# Designing a nanobody against a heavy-metal-associated domain

The target is a heavy-metal-associated domain-containing protein from a Chloroflexota bacterium.

Target sequence (possibly one domain of the protein): MATEITLEVPAVHCDSCVKTITRTLQALPTVVIADADPLTKLVRLEFEESAVSIGDIREALDEVGFSAED

Starting nanobody (numbered sequentially, as is the target): QVQLVESGGGSVQAGGSLRLSCAASGYISDFMAVGWFRQAPGKEREGVAALDLVFDTPYYADSVKGRFTVSLDNAKNTVYLQMNSLKPEDTALYYCAAASSYKRDKLRVENYDYWGQGTQVTVSA

The predicted pose of the binder on its target:
């Protein structure tokens, strides 16, 4: 049902970066952040593919300056 | 390095109230979450109450819902745990903890990186 992925976001380096990413992504339909770590720069999240695509998630990150790597 | 220091513990009779405080050397608002944990003798440390600092949402263990309230006073840089209607089973060493990463489960011990030394709460029948 829910899809879980882990994205690497190299520009993350602080608490405010993690807060921005978490707020940005959880504003998308069905998206829940499971883990976001400023040290590892990894963001693990869950979402329903029927409601939001990985492309939508990556675009949201691009818009706030925290592009995810492939 | 952030240091956390708990205070406000003590002995009370069942039905009583206590308020715990947690002061930090760094800004508490810079963390992703702050929480209260407890450990009774011979038992594992367990989550009691926590505050998600991204969405300002409180979380409580089922055993304390309706009796305990977690809050943050940004001006005093202090986290509080108001404990009402205390029961003997609430007797434990209470710890303040803070998380530098965002984790969904706010009451899981493994998700917290900074810990205080604890303050004892004893509730007599």

All structures and binding effects described here are predicted by computation, and none is measured.

## 1. Position 102 in CDR3

The first variant changes the nanobody's tyrosine 102 to asparagine, and the modelled interface deteriorates sharply. In the working design, Tyr102 rests against the target's Thr22 and Ile33 and forms a backbone-to-backbone hydrogen bond with Ala36. With asparagine, the model finds no reliable binding position. A short polar side chain probably cannot fill the ring's space between helix and strand.

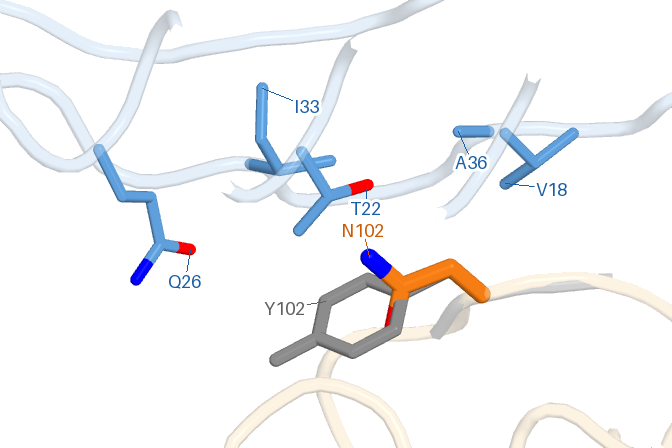
Tyrosine 102 (gray) to asparagine (orange), with the variant laid onto the earlier design's pose and target residues including Thr22, Ile33 and Ala36 in blue. These views use one predicted model apiece and draw its polar contacts as dashes; some don't hold up in repeat predictions, and the text doesn't count them.

## 2. Position 102 in CDR3

Changing tyrosine 102 to histidine is predicted to make binding far worse. Again the complex cannot be placed with confidence. Histidine is aromatic but smaller and more polar than tyrosine, so a ring alone seems insufficient against the target's Thr22 and Ile33.

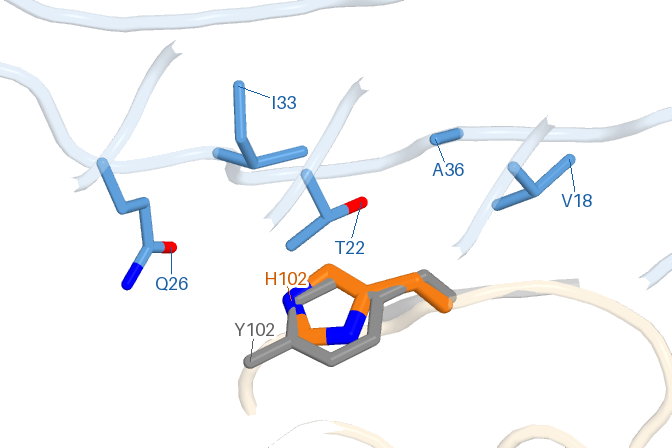
Tyrosine 102 to histidine, near target Thr22, Ile33 and Ala36.

## 3. Position 54 in CDR2

With valine 54 to lysine, the nanobody is much less likely to bind, by the model. Val54 lies against Lys19, Thr22 and Arg23 of the target helix, with a backbone hydrogen bond to Arg23. The variant has no dependable pose, plausibly because it brings a long, positive side chain up to two positive target residues.

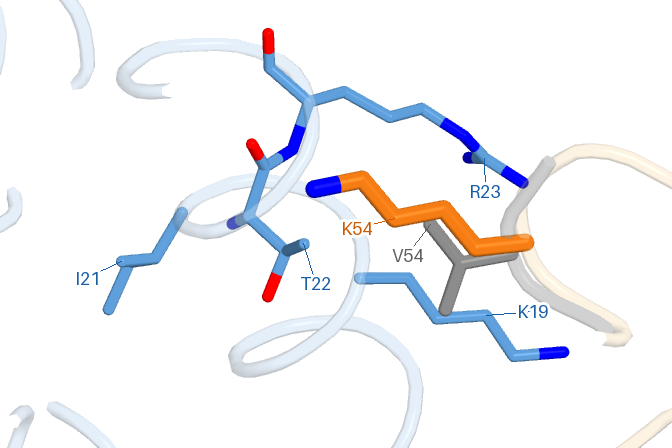
Valine 54 to lysine, laid onto the earlier design's pose, near target Lys19, Thr22 and Arg23.

## 4. Position 55 in CDR2

Substituting phenylalanine 55 to proline has a strongly negative predicted effect. The Phe55 ring covers the target's Thr22, Arg23 and Gln26. Proline removes that broad surface and restricts the loop backbone, and either change could explain why the pose becomes uncertain.

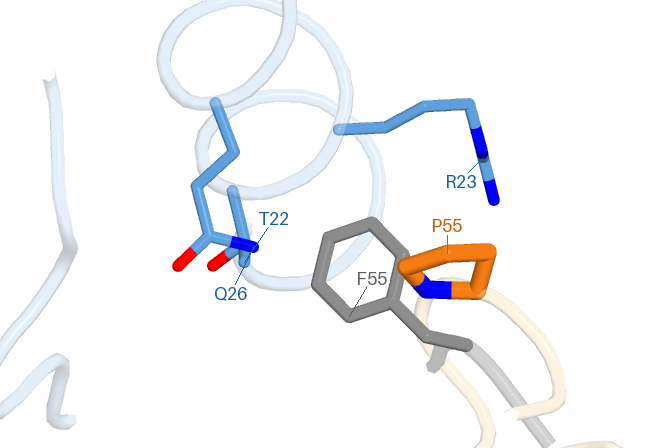
Phenylalanine 55 to proline, near target Thr22, Arg23 and Gln26.

## 5. Positions 55 and 102

This variant combines phenylalanine 55 to tyrosine with tyrosine 102 to phenylalanine, and is expected to hurt binding greatly. One ring gains a hydroxyl and the other loses one. Both originally touch the target's Thr22, and now no convincing arrangement emerges. Conservative substitutions can evidently be disruptive, though this pair does not reveal which is responsible.

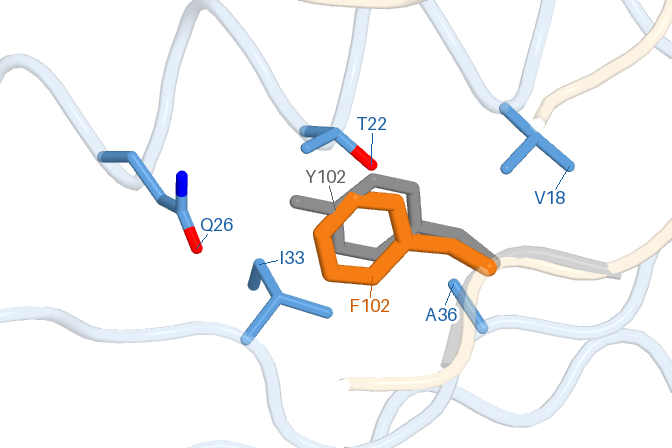
Tyrosine 102 to phenylalanine, near target Thr22, Ile33 and Ala36.

## 6. Positions 100 and 101 in CDR3

Serine 100 to glutamine, together with serine 101 to threonine, is predicted to bind worse. Ser100 only grazes the target's Pro38, and glutamine grazes both Pro38 and Leu39. Thr101 sits against the target's Asp37 as serine does. The extra bulk adds no firm contact, but the contacts do not explain the decline.

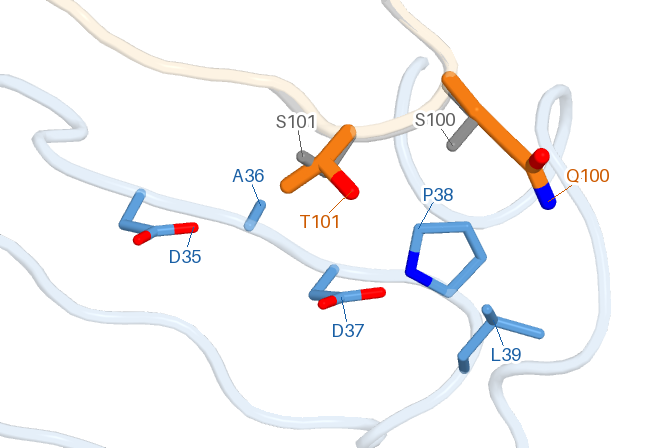
Serine 100 to glutamine and serine 101 to threonine, near target Asp37, Pro38 and Leu39.

## 7. Position 104 in CDR3

The modelled interface deteriorates on changing arginine 104 to asparagine. Arg104 lies against the target's Ala34, hydrogen bonds with it backbone to backbone, and forms a salt bridge with Glu46. Asparagine retains only the packing. Losing those bonds appears to outweigh any relief from removing a positive charge near the target's Arg44.

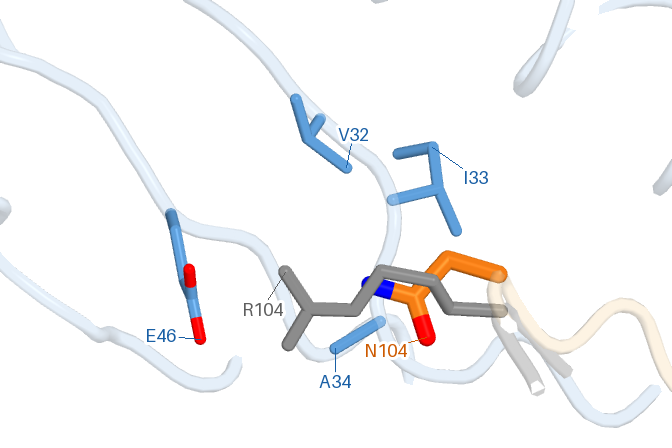
Arginine 104 to asparagine, near target Ala34 and Glu46.

## 8. Position 31 in CDR1

Phenylalanine 31 to glutamine leaves predicted binding about the same. Both residues make a backbone hydrogen bond to the target's Lys19, which probably explains why such different side chains are tolerated. The working design remains the starting sequence.

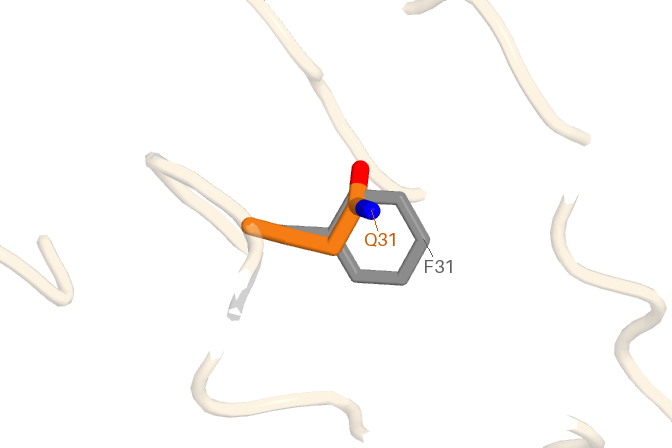
Phenylalanine 31 to glutamine, with no target residue close enough to be drawn.

## 9. Position 101 in CDR3

With serine 101 to alanine, the modelled interface improves. Both residues sit against the target's Asp37, so no new contact accounts for the gain. Serine's hydroxyl shows no hydrogen bond to the target, and removing it may avoid the cost of burying an unpaired polar group. Ala101 enters the working design.

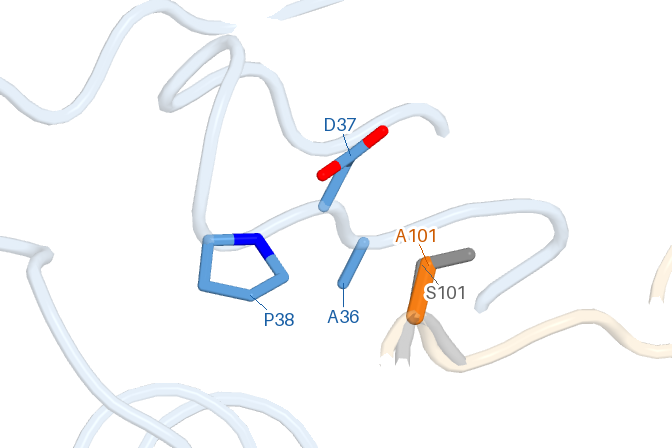
Serine 101 to alanine, near target Ala36, Asp37 and Pro38.

## 10. Position 32 in CDR1

Changing methionine 32 to lysine has a large negative predicted effect. Met32 nestles against the target's Asp15, Val18 and Lys19, whereas the lysine variant cannot be docked reliably. Although Asp15 offers an opposite charge, nonpolar Val18 and positive Lys19 probably make this a poor site for lysine.

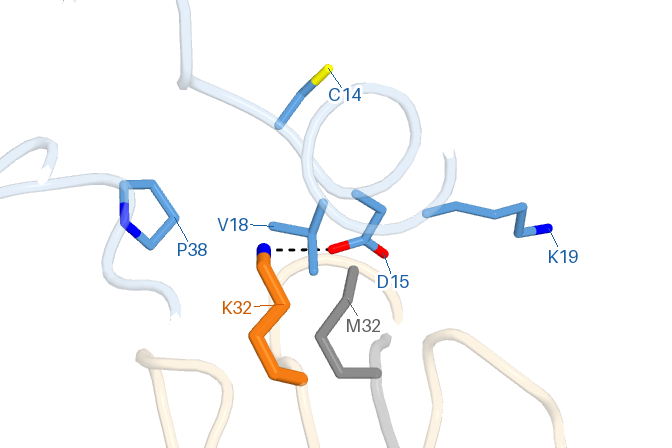
Methionine 32 to lysine, near target Asp15, Val18 and Lys19.

## 11. Position 55 in CDR2

A variant with phenylalanine 55 to leucine is predicted to bind much worse. Where the ring spans the target's Thr22, Arg23 and Gln26, leucine only brushes Gln26. Being hydrophobic is apparently not enough: as with proline, the reach and flat face of the ring are missing.

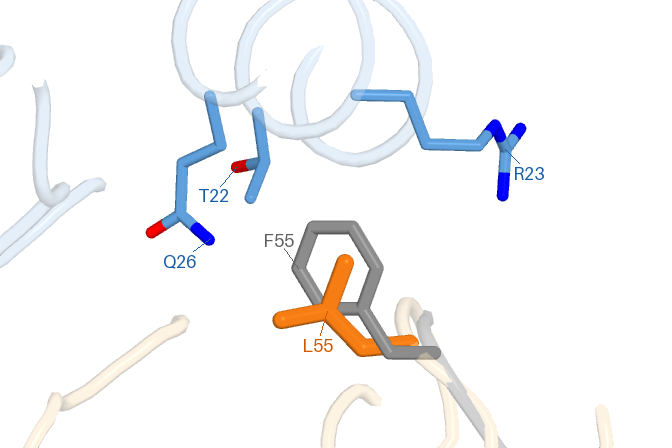
Phenylalanine 55 to leucine, near target Thr22, Arg23 and Gln26.

## 12. Position 102 in CDR3

Tyrosine 102 to threonine makes the nanobody far less likely to bind, by the model. Thr102 keeps the contact with the target's Ile33 and the backbone bond to Ala36, but trades packing against Thr22 for a hydrogen bond. In CDR2, Leu53 gains a backbone hydrogen bond to the target's Lys19, while Val54 loses its bond to Arg23. The new bonds seem a poor replacement for a large ring.

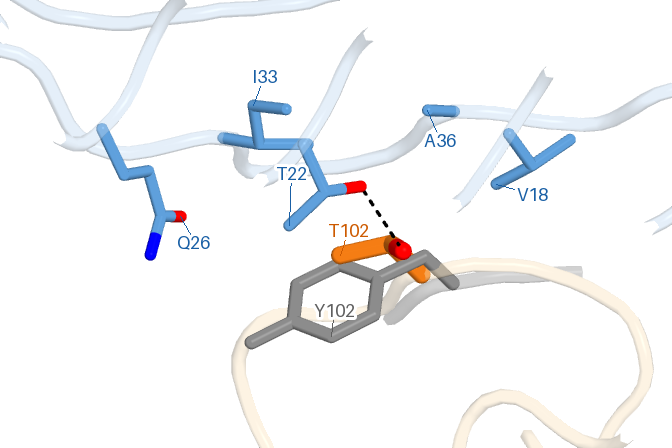
Tyrosine 102 to threonine, near target Thr22, Ile33 and Ala36.

## 13. Positions 100 and 105 in CDR3

Pairing serine 100 to valine with aspartate 105 to glutamate is expected to help binding. Valine settles against the target's Pro38, a nonpolar ring that serine hardly reaches. Neither acidic residue at 105 contacts the target consistently. The new packing is a plausible cause, but the substitutions are not tested separately. Both join Ala101 in the working design.

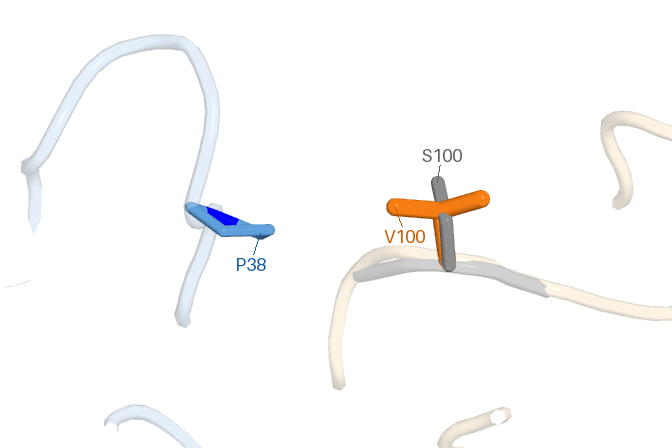
Serine 100 to valine, beside target Pro38.

## 14. Positions 103 and 104 in CDR3

The predicted effect of lysine 103 to arginine plus arginine 104 to proline is negative. Arg103 preserves lysine's packing and salt bridge with the target's Asp35, and the nanobody's Val54 gains contact with Lys19. Pro104 still touches the target's Ala34 but loses the backbone bond to it and the salt bridge to Glu46. Proline has neither an amide hydrogen nor a charge, making it the likelier cause, though it is not isolated here.

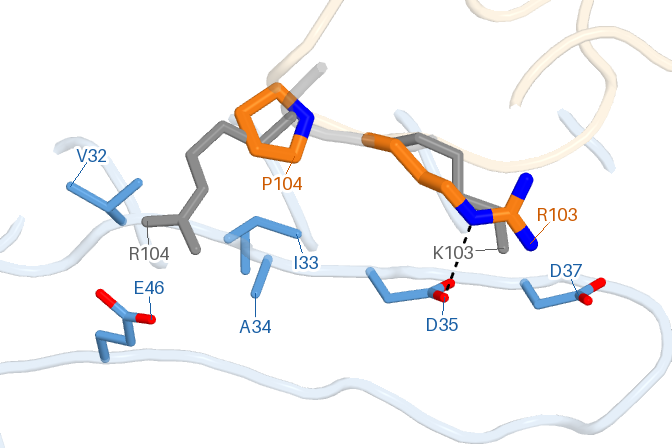
Lysine 103 to arginine and arginine 104 to proline, near target Ala34, Asp35 and Glu46.

## 15. Position 103 in CDR3

Changing lysine 103 to histidine yields a variant predicted to bind better. Lysine's packing and salt bridge with the target's Asp35 give way to a hydrogen bond. The contacts alone do not explain the gain, though the less flexible histidine may be easier to hold in place. His103 is carried into the working design.

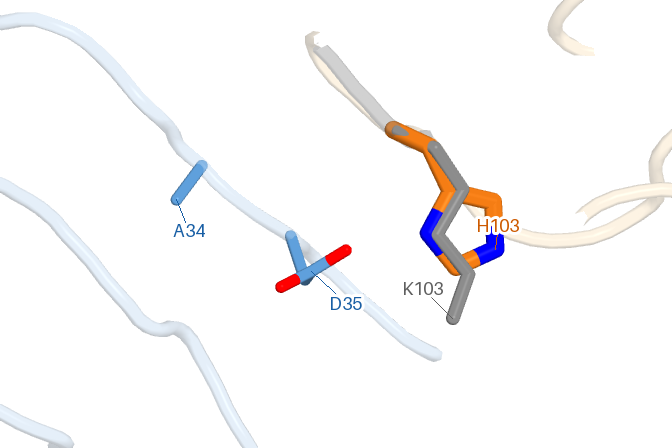
Lysine 103 to histidine, near target Ala34 and Asp35.

## 16. Positions 31 and 104

With phenylalanine 31 to isoleucine and arginine 104 to lysine, the modelled interface deteriorates severely. Position 31 now has only faint contact with the target's Lys19, whichever residue it holds. Lys104 keeps the interactions with the target's Ala34 and Glu46 but loses the contact with Val32 that Arg104 makes in the working design. The nanobody's Val100 also loses its packing against Pro38. These modest changes do not fully explain so large a decline, and neither substitution can be blamed alone.

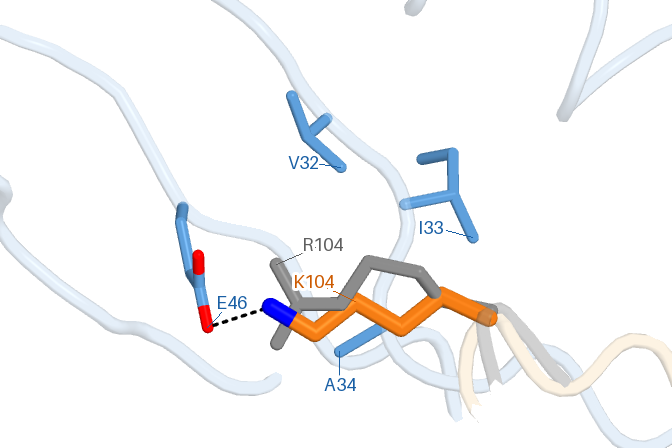
Arginine 104 to lysine, near target Val32, Ala34 and Glu46.

## 17. Position 53 in CDR2

Leucine 53 to isoleucine has an essentially neutral predicted effect. Leucine skims the target's Lys19 and Arg23, and isoleucine only Lys19, suggesting a peripheral position. Val100 again loses its packing against the target's Pro38, so that contact may not be essential. The working design keeps Leu53.

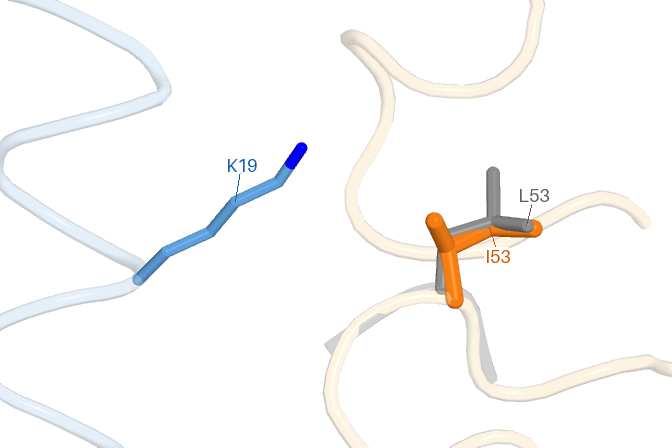
Leucine 53 to isoleucine, beside target Lys19.

## 18. Positions 102 and 104 in CDR3

Combining tyrosine 102 to phenylalanine with arginine 104 to tyrosine is expected to hurt binding. Phe102 retains the contacts with the target's Thr22, Ile33 and Ala36. Tyr104 retains those with Val32 and Ala34 but loses the Glu46 salt bridge, a plausible though unisolated cause. Because Phe102 permits a pose here, Tyr55 becomes more suspect in variant 5, although the surrounding sequences differ.

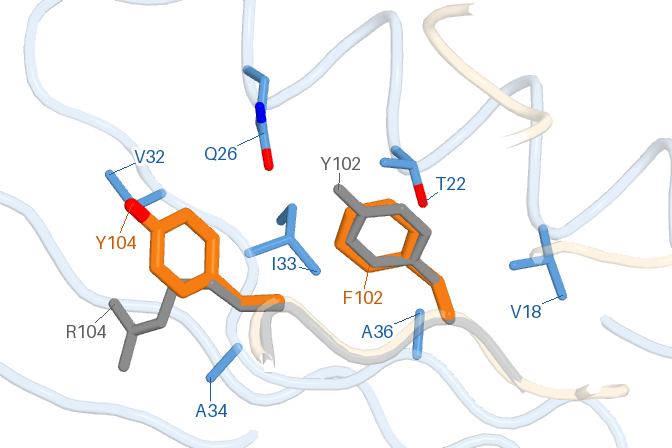
Tyrosine 102 to phenylalanine and arginine 104 to tyrosine, near target Thr22, Ile33, Ala34 and Ala36.

## The resulting design

The best design is variant 15, which carries serine 100 to valine, serine 101 to alanine, lysine 103 to histidine and aspartate 105 to glutamate, all in CDR3. It is predicted to bind far better than the starting nanobody, and its interface is modelled with confidence.

Final sequence: QVQLVESGGGSVQAGGSLRLSCAASGYISDFMAVGWFRQAPGKEREGVAALDLVFDTPYYADSVKGRFTVSLDNAKNTVYLQMNSLKPEDTALYYCAAAVAYHREKLRVENYDYWGQGTQVTVSA

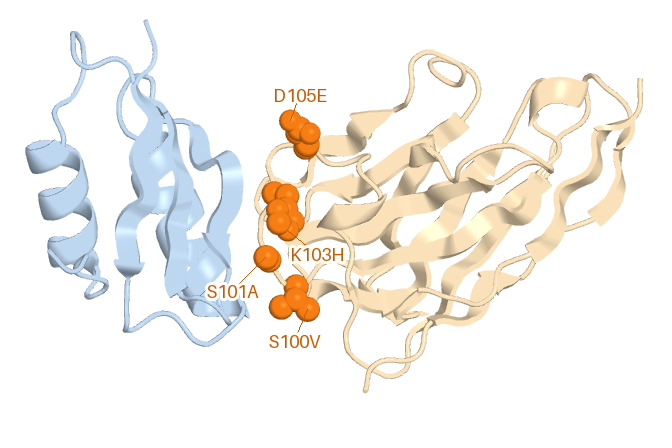
The final complex, with the target pale blue, the nanobody pale orange and side chains that differ from the start as orange spheres.

## What this target wants from a binder

Along the target helix, the predictions favor uncharged, largely nonpolar side chains: the nanobody's Met32 against Val18 and Lys19, Val54 against Thr22 and Arg23, and the Phe55 ring reaching to Gln26. Between the target's Thr22 and Ile33, they favor a large aromatic residue at 102, with tyrosine the best supported.

Along the target strand, they favor backbone hydrogen bonds from 102 to Ala36 and from 104 to Ala34, with Arg104 also reaching Glu46. Histidine is preferred to lysine at 103, opposite Asp35, and alanine to serine at 101, beside Asp37. Valine at 100, near Pro38, is supported only together with Glu105. Positions 31 and 53 tolerate the single substitutions tried.

The predictions argue against lysine at 32 or 54, smaller side chains at 55 or 102, and replacements at 104 that give up the salt bridge or the backbone bond.